User: The target is ribonuclease III from Methanomicrobium, possibly a single domain of it: MDRIELESIDNRSLEYFQKKIGYNFSDESLLLRALIRHAYGKENNLPKEDYMDAYATLGDAVIDVVVIMHIMQRGEHEKGIISIKKSDLVNMTRLRNLAELLGLQNYVFWGKGEKQQHIWTSGRVLAECIEAVSGAIFLDGGISAVEEFLTYVGFFCKKNL

The starting design is a 72-residue minibinder: PSPRERRITAAADRLVGRAEELKKAPPSEETKRRLQALQADIIEVAKVADDEDFNRLFDADQIAIRLLFAMQ

Predicted complex (target, then binder):
Amino acid sequence: MDRIELESIDNRSLEYFQKKIGYNFSDESLLLRALIRHAYGKENNLPKEDYMDAYATLGDAVIDVVVIMHIMQRGEHEKGIISIKKSDLVNMTRLRNLAELLGLQNYVFWGKGEKQQHIWTSGRVLAECIEAVSGAIFLDGGISAVEEFLTYVGFFCKKNL
Amino acid sequence: PSPRERRITAAADRLVGRAEELKKAPPSEETKRRLQALQADIIEVAKVADDEDFNRLFDADQIAIRLLFAMQ
């Protein structure tokens, strides 16, 4: 299948999502990979580097860095207090709530069983998806790009996520 | 405009209207479900919309986000 034809079909969805998160990728293939569930990739014979899995692991680490920097920039320098504030800001519930607010489930390429079961309605699944997107943003634009993204989507607007 | 383009614009009109109606709905689990369904329907039309309808749909989606945010 010609990749140009596939990208033509998906470009409007990726364009819309980039506008929604306030970040324009230099390499849109990074965003596409971040939206591909492991199960979908296996079912479509995609190589493992085209799935979200590694991006989610990377994003988990990157979000921590950005949040710790945010806490330090606001004047906190005590180790134990930083750890507590980071845990308050970065947890499964807040990441899941952000993903739900953005309607992230509507952009993800789900495996057939996952889609049938509506797997995104519970657990860590949407939190993992938002981590994968964050990992892709990091690969495209570094730490400052992830900080820009989290600020734009209101992640630091604490009590309303 | 082609018949296909007119159908897409009509779909966008209905979705924009649904967003405006939901501004008036009371906070509830039903309203939350309707807003999430609206978001899903918006992206399906936005995929095939021209730039004008794409932008109108984006504005409707932003309404849904604000309403969902206020319900948390």
């Amino acid at each position: 299948m010609d990749r140009i034809e596939l990208e033509s079909i998906d470009n409007r969805s990726l364009e819309y999502f980039q506008k929604k998160i306030g970040y324009n990728f230099s390499d849109e293939s990074l965003l596409l990979r971040a939206l591909i569930r492991h199960a979908y990739g296996k079912e479509n014979n995609l190589p493992k580097e085209d799935y979200m899995d590694a991006y989610a692991t990377l994003g988990d680490a990157v979000i921590d860095v950005v949040v710790i920097m945010h806490i330090m920039q606001r004047g906190e320098h005590e180790k134990g207090i930083i750890s507590i504030k980071k845990s308050d800001l970065v947890n499964m519930t807040r990441l899941r709530n952000l993903a739900e607010l953005l309607g992230l489930q509507n952009y993800v390429f789900w495996g057939k069983g996952e889609k049938q079961q509506h797997i995104w309605t519970s657990g860590r699944v949407l939190a993992e998806c938002i981590e994968a997107v964050s990992g892709a943003i990091f690969l495209d634009g570094g730490i400052s790009a992830v900080e820009e993204f989290l600020t734009y989507v209101g992640f630091f607007c604490k009590k309303n996520l | 405009p082609s018949p296909r383009e007119r159908r897409i614009t009509a779909a966008a009109d209905r979705l924009v209207g649904r967003a405006e109606e939901l501004k008036k709905a009371p906070p509830s689990e039903e309203t939350k479900r309707r807003l999430q369904a609206l978001q899903a329907d918006i992206i399906e039309v936005a995929k095939v919309a021209d730039d004008e309808d794409f932008n109108r749909l984006f504005d409707a989606d932003q309404i849904a986000i604000r309403l969902l945010f206020a319900m948390q």

Where do they meet?

Model: The binder's second and third helices lie against a mostly helical surface. One stretch of the target presents Arg12, Glu15, Tyr16, Lys19 and Lys20, and another supplies Leu101 and Tyr107. All structures and binding effects here are computed with a model, not measured.

User: What does aspartate in place of the binder's Gln62 do?

Model: Gln62, on the third helix, only grazes target Lys20. Predicted binding is about the same, so the starting design remains the parent sequence, on which the next replacement is made. The aspartate finds no steady partner, which suggests that this position contributes little.

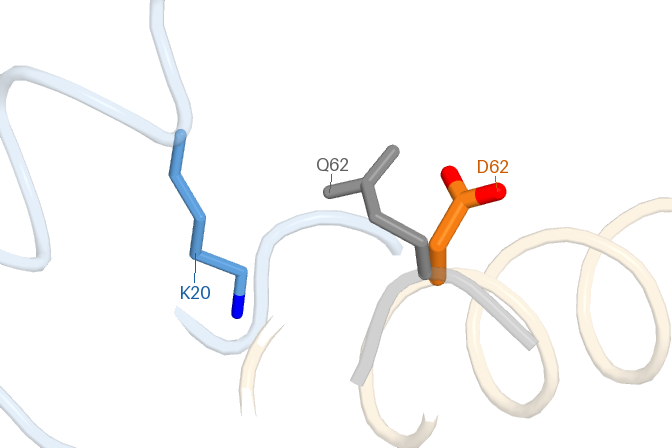
Aspartate in place of Gln62 near target Lys20, with the old side chain gray, the new one orange and the target residue blue. Each close-up shows one of several predicted models, with close polar atoms joined by dashes; the text counts only contacts that most of the models share.

User: And tryptophan in place of Asp61?

Model: Asp61, on the same helix, rests against target Tyr16, hydrogen-bonds to it and forms a salt bridge with target Lys20. This design is predicted to bind far more weakly and is set aside. It has no reliable pose to inspect, but a bulky, neutral ring probably fits poorly where a small carboxylate serves both partners.

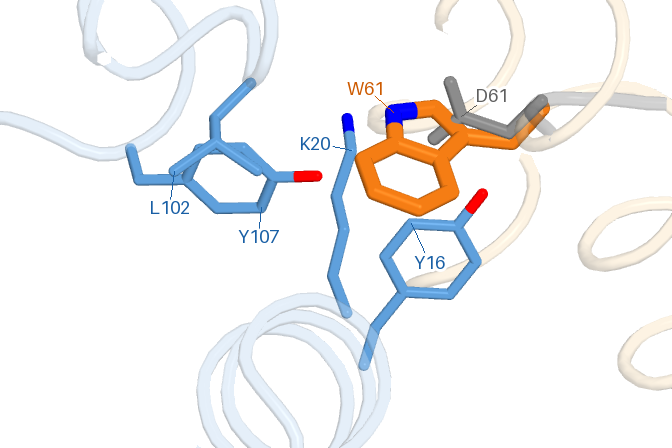
Tryptophan in place of Asp61, overlaid on the parent's pose beside target Tyr16, Lys20, Leu102 and Tyr107.

User: What about leucine in place of Asp61, with serine in place of Ala49?

Model: Asp61 holds target Tyr16 and Lys20, while Ala49, in the loop between the contacting helices, hydrogen-bonds through its backbone to target Arg12. Much weaker binding is predicted, again without a dependable pose, and the parent sequence stays. Losing the carboxylate would fit the tryptophan result, though the serine may share the blame.

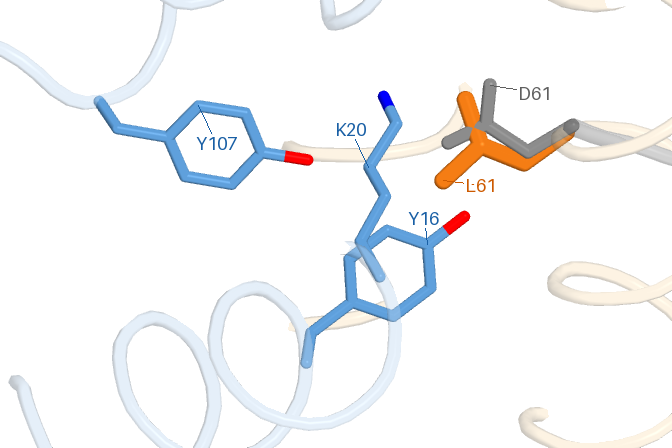
Leucine in place of Asp61, overlaid on the parent's pose beside target Tyr16, Lys20 and Tyr107.

User: How does isoleucine in place of Asp51 fare alongside methionine in place of Phe54?

Model: Both positions are on the third helix. Asp51 forms a salt bridge with target Arg12, and Phe54 lies against target Arg12, Glu15 and Tyr16. The design is predicted to bind far more weakly, so neither replacement is kept. The pose shifts, with isoleucine hardly reaching Arg12 and methionine retaining only Tyr16. Losing the charge pair, the broad ring or both could be responsible.

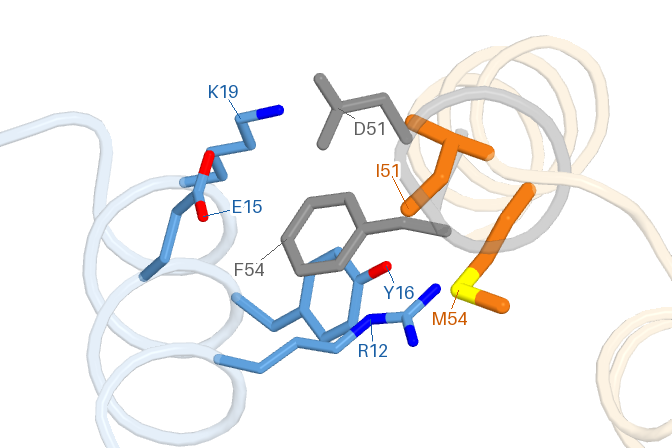
Methionine in place of Phe54 and isoleucine in place of Asp51, with target Arg12, Glu15, Tyr16 and Lys19.

User: What happens with glutamate in place of Phe58?

Model: Phe58, midway along the third helix, covers target Tyr16, Lys19 and Lys20. Predicted binding weakens sharply, and the phenylalanine stays. Glutamate still meets Tyr16 and forms a salt bridge with Lys19. However, Tyr16 loses its packing with binder Ile43 and Ala46 and its hydrogen bond with binder Asp61, while Ile43 picks up target Asn106. The phenyl ring seems to support the whole arrangement around Tyr16 in a way that an added charge pair cannot.

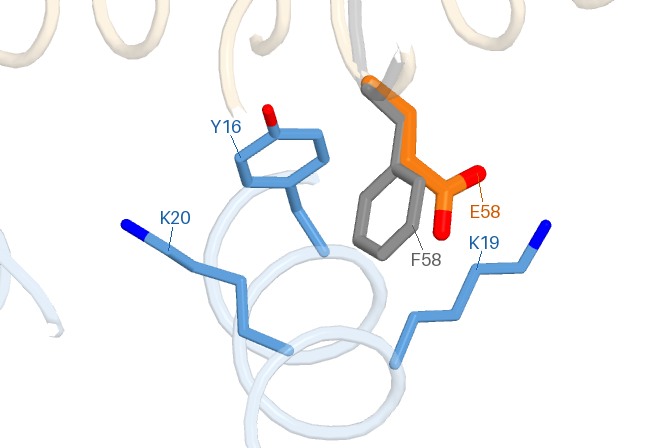
Glutamate in place of Phe58, with target Tyr16, Lys19 and Lys20.

User: And tyrosine in place of Ile65, together with glutamine in place of Phe69?

Model: Toward the end of the third helix, Ile65 touches target Lys20 and Phe69 touches target Leu101. This design is predicted to bind more tightly and becomes the parent sequence. Tyrosine lies against target Leu101 and Leu102, and glutamine keeps the Leu101 contact. The pair may fit these leucines better, but this comparison alone cannot credit either replacement.

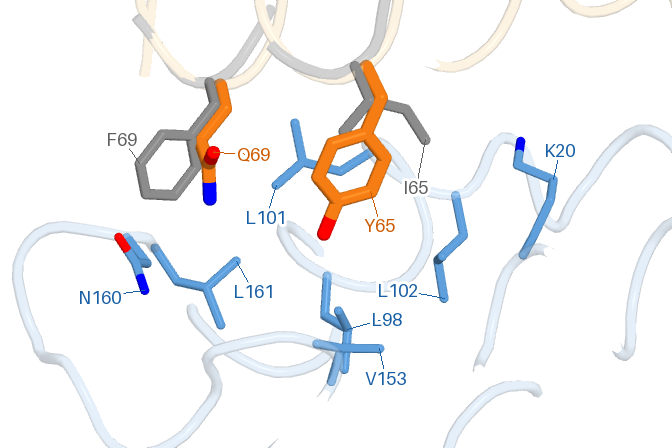
Glutamine in place of Phe69 and tyrosine in place of Ile65, with target residues including Lys20, Leu101 and Leu102.

User: What about methionine in place of Ala40, with tyrosine in place of Phe54?

Model: Ala40, on the second helix, just brushes target Asn106, and Phe54 sits against target Arg12, Glu15 and Tyr16. The prediction is much weaker binding, so both replacements are dropped. Methionine packs against Asn106. The new tyrosine keeps Arg12 and Tyr16 and hydrogen-bonds to the latter's backbone, but loses Glu15. Accommodating its hydroxyl may displace the ring, although the methionine's effect cannot be separated out.

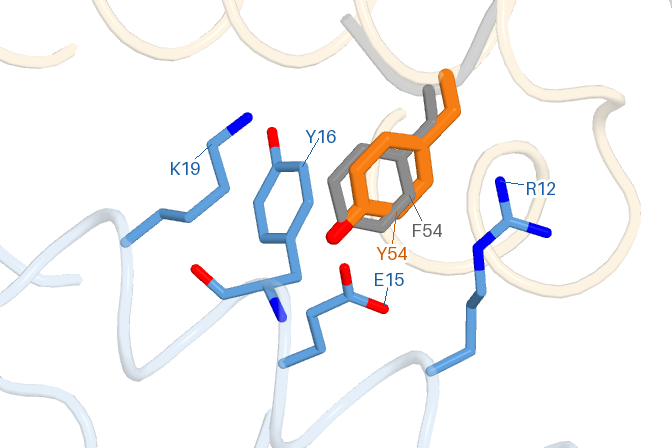
Tyrosine in place of Phe54, with target Arg12, Glu15, Tyr16 and Lys19.

User: How does glutamine in place of Ile43 compare?

Model: Ile43, on the second helix, nestles against target Tyr16 and Tyr107. The design is predicted to bind about as tightly as the parent sequence, which is retained. Glutamine keeps Tyr107 and hydrogen-bonds to target Ser13. Binder Ile42 now meets Tyr16, and binder Gln69 hydrogen-bonds to the backbone of target Asn160. These gains may simply offset the isoleucine's lost packing.

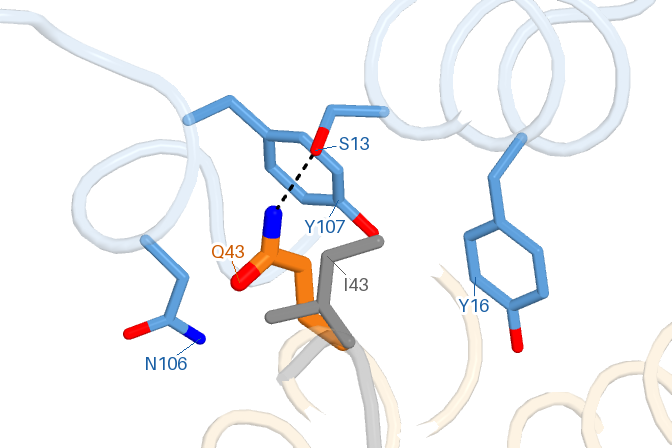
Glutamine in place of Ile43, with target Ser13, Tyr16, Asn106 and Tyr107.

User: And serine in place of Leu68?

Model: Leu68, late in the third helix, makes only glancing contact with target Leu101. With serine, the binder is predicted to bind far more weakly, so leucine stays. The local contact remains marginal, but binder Asp61 loses its hydrogen bond to target Tyr16. Direct contacts at position 68 do not explain the drop; perhaps leucine steadies the binder's helices, which a small polar residue would do less well.

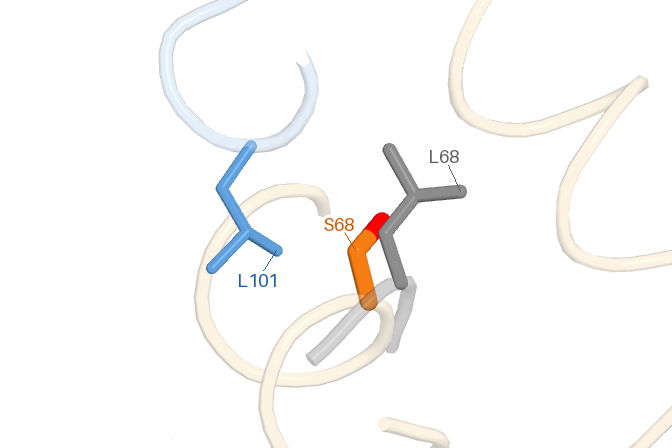
Serine in place of Leu68, with target Leu101.

User: What does histidine in place of Gln36 do?

Model: Gln36, on the second helix, lightly touches target Asn106. Binding is predicted to be weaker, and the replacement is not kept. Histidine instead skims target Glu100 and Gln105. Such faint contacts offer no clear explanation.

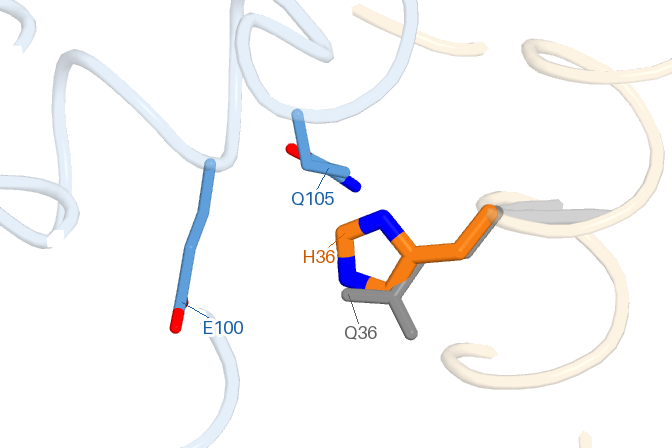
Histidine in place of Gln36, with target Glu100 and Gln105.

User: And asparagine in place of Gln39?

Model: Gln39 reaches from the second helix to hydrogen-bond with the backbone of target Leu101. This design is predicted to bind more weakly, leaving the parent sequence unchanged. Asparagine bonds to target Asn106 instead. Binder Ile42 and Ile43 gain packing with target Tyr16 and Asn106, respectively, but binder Leu57 loses its backbone hydrogen bond to Tyr16, and binder Asp61 its packing against target Lys20. Being one carbon shorter, the amide probably cannot reach its original partner.

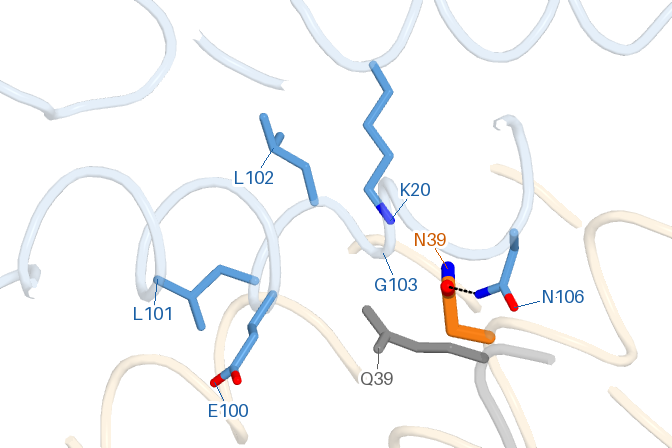
Asparagine in place of Gln39, with target residues including Lys20, Leu101 and Asn106.

User: What about isoleucine in place of Tyr65?

Model: Binder Tyr65 lies against target Leu101 and Leu102. Restoring isoleucine gives a design that is predicted to bind more tightly, and it becomes the parent sequence. Isoleucine touches only Leu101, so a compact side chain may fit better despite covering less. The binder now differs from the start only by Gln69, which singles out that glutamine as the helpful half of the earlier pair.

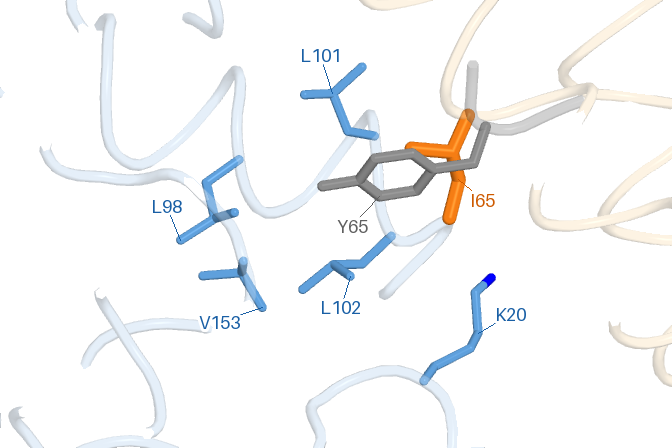
Isoleucine in place of Tyr65, with target residues including Lys20, Leu101 and Leu102.

User: How does alanine in place of Ile43 fare?

Model: Binder Ile43 contacts target Tyr16 and Tyr107. Tighter binding is predicted, and alanine joins the parent sequence. It keeps Tyr107, while binder Ile42 takes up Tyr16. Binder Lys47 gains packing against target Asn11 and a backbone-to-backbone hydrogen bond with target Arg12, although binder Lys32 loses its salt bridge to target Glu100. The small methyl group may let the second helix settle closer, a benefit that the longer glutamine would not offer.

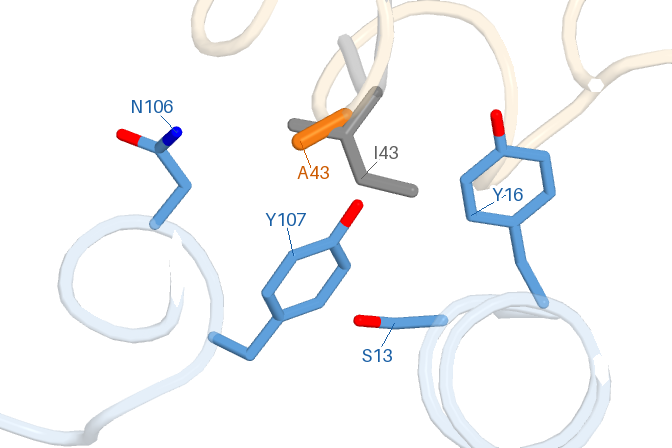
Alanine in place of Ile43, with target Ser13, Tyr16, Asn106 and Tyr107.

User: And threonine in place of Ala43, with glutamate in place of Lys47?

Model: Ala43 touches target Tyr107. Lys47, a turn further along, meets target Asn11 and Ser13 and shares that backbone bond with Arg12. The design is predicted to bind much more weakly and is discarded. Threonine packs against target Asn106 and Tyr107 and hydrogen-bonds to the latter, binder Lys32 regains its salt bridge, and binder Ile65 gains packing with target Leu101. Glutamate, however, loses the lysine's contacts and sits against target Asp10. Repulsion between those negative charges is plausible, though threonine's extra bulk could also matter.

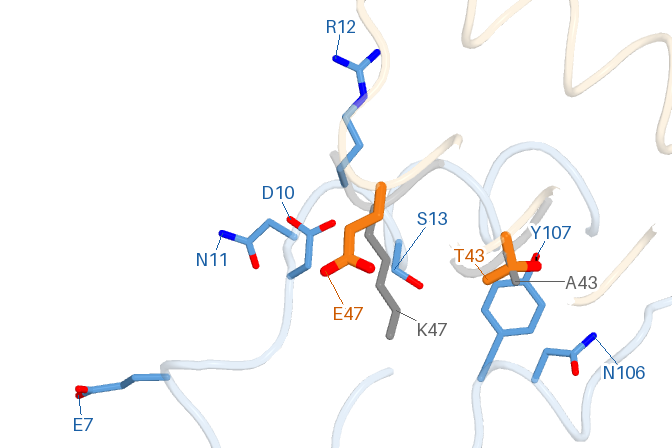
Glutamate in place of Lys47 and threonine in place of Ala43, with target residues including Asp10, Asn11, Arg12 and Tyr107.

User: What happens with arginine in place of Ala49?

Model: This loop alanine hydrogen-bonds through its backbone to target Arg12. Predicted binding is far weaker, so alanine remains. No trustworthy pose emerges, leaving the cause uncertain, but a long, positive side chain might repel Arg12 or distort the loop.

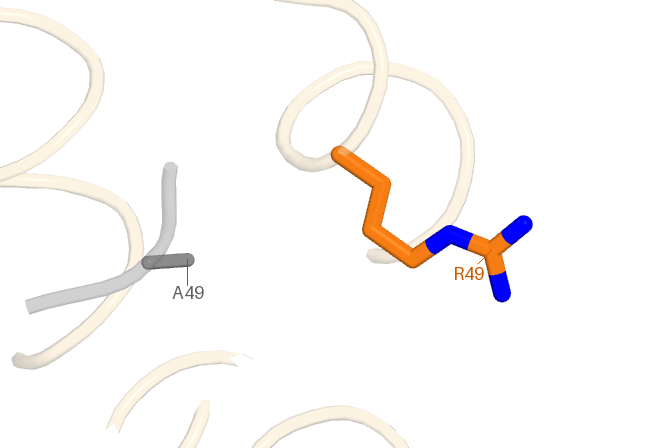
Arginine in place of Ala49, overlaid on the parent's pose, with no target residue close enough to be drawn.

User: And phenylalanine in place of Ile65?

Model: In the current parent sequence, Ile65 only skirts target Lys20 and Leu101. The phenylalanine design is predicted to bind more weakly and is not carried forward. Its ring lies against target Leu101 and Leu102, but binder Lys47 loses its contact with target Asn11 and its backbone bond to target Arg12. Together with the tyrosine result, this suggests that an aromatic ring here adds local packing at the expense of overall fit.

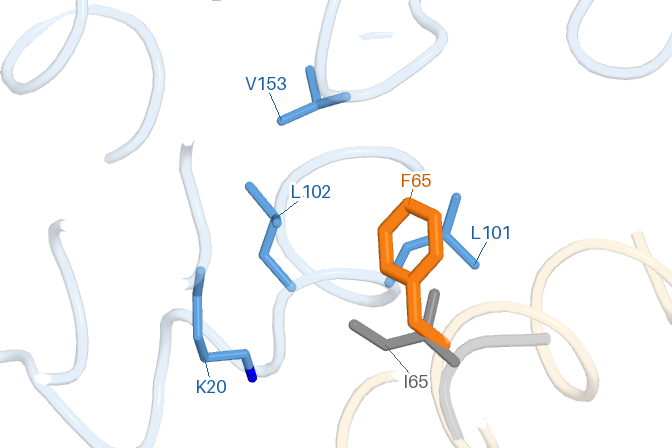
Phenylalanine in place of Ile65, with target Lys20, Leu101, Leu102 and Val153.

User: What about asparagine in place of Asp50?

Model: Asp50, in the binder's loop, scarcely reaches target Arg12. Predicted binding is essentially unchanged, and the parent sequence stands. Asparagine is equally peripheral, and binder Gln72 loses its contact with target Leu101 at no evident cost. The charge at position 50 appears dispensable.

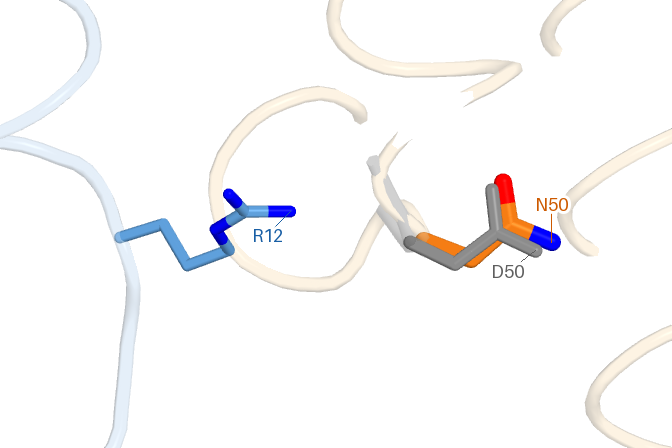
Asparagine in place of Asp50, with target Arg12.

User: Which design comes out best overall?

Model: The one with alanine in place of Ile43 and glutamine in place of Phe69, which is predicted to bind far more tightly than the start, with a confidently modelled interface: PSPRERRITAAADRLVGRAEELKKAPPSEETKRRLQALQADIAEVAKVADDEDFNRLFDADQIAIRLLQAMQ

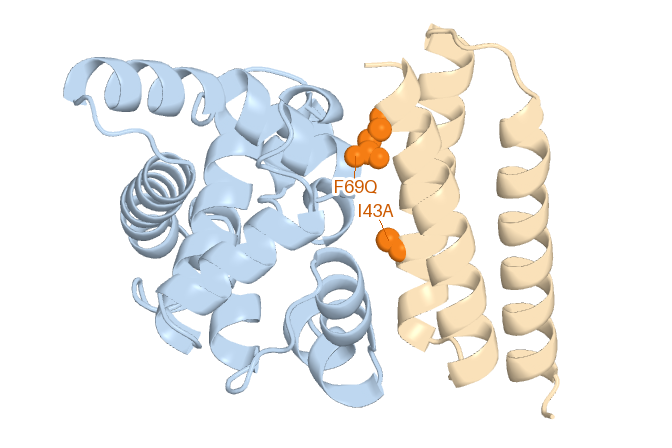
The final complex, with the target pale blue, the binder pale orange and the side chains that differ from the start as orange spheres.

User: So what does this target want from a binder?

Model: The predictions favor an interface centered on target Tyr16. On the binder, that means phenylalanine at 58, probably also at 54, and aspartate at 61 to link Tyr16 with target Lys20. They favor a small side chain at binder position 43, with Ile42 and Ala46 beside it covering the target's Tyr16.

Target Arg12 is held by binder Asp51 and the backbones of Lys47 and Ala49, although positions 47 and 51 change only in paired replacements. Near target Leu101, the preferred binder residues are glutamine at 36, 39 and 69, isoleucine at 65 and leucine at 68. Binder positions 50 and 62 tolerate the polar replacements tried.

The predictions disfavor large hydrophobic residues at 61, glutamate at 58 and possibly 47, arginine at 49, aromatic rings at 65, serine at 68, histidine at 36 and a shorter amide at 39. Added local contacts tend not to help when the contacts around target Tyr16 or Arg12 suffer.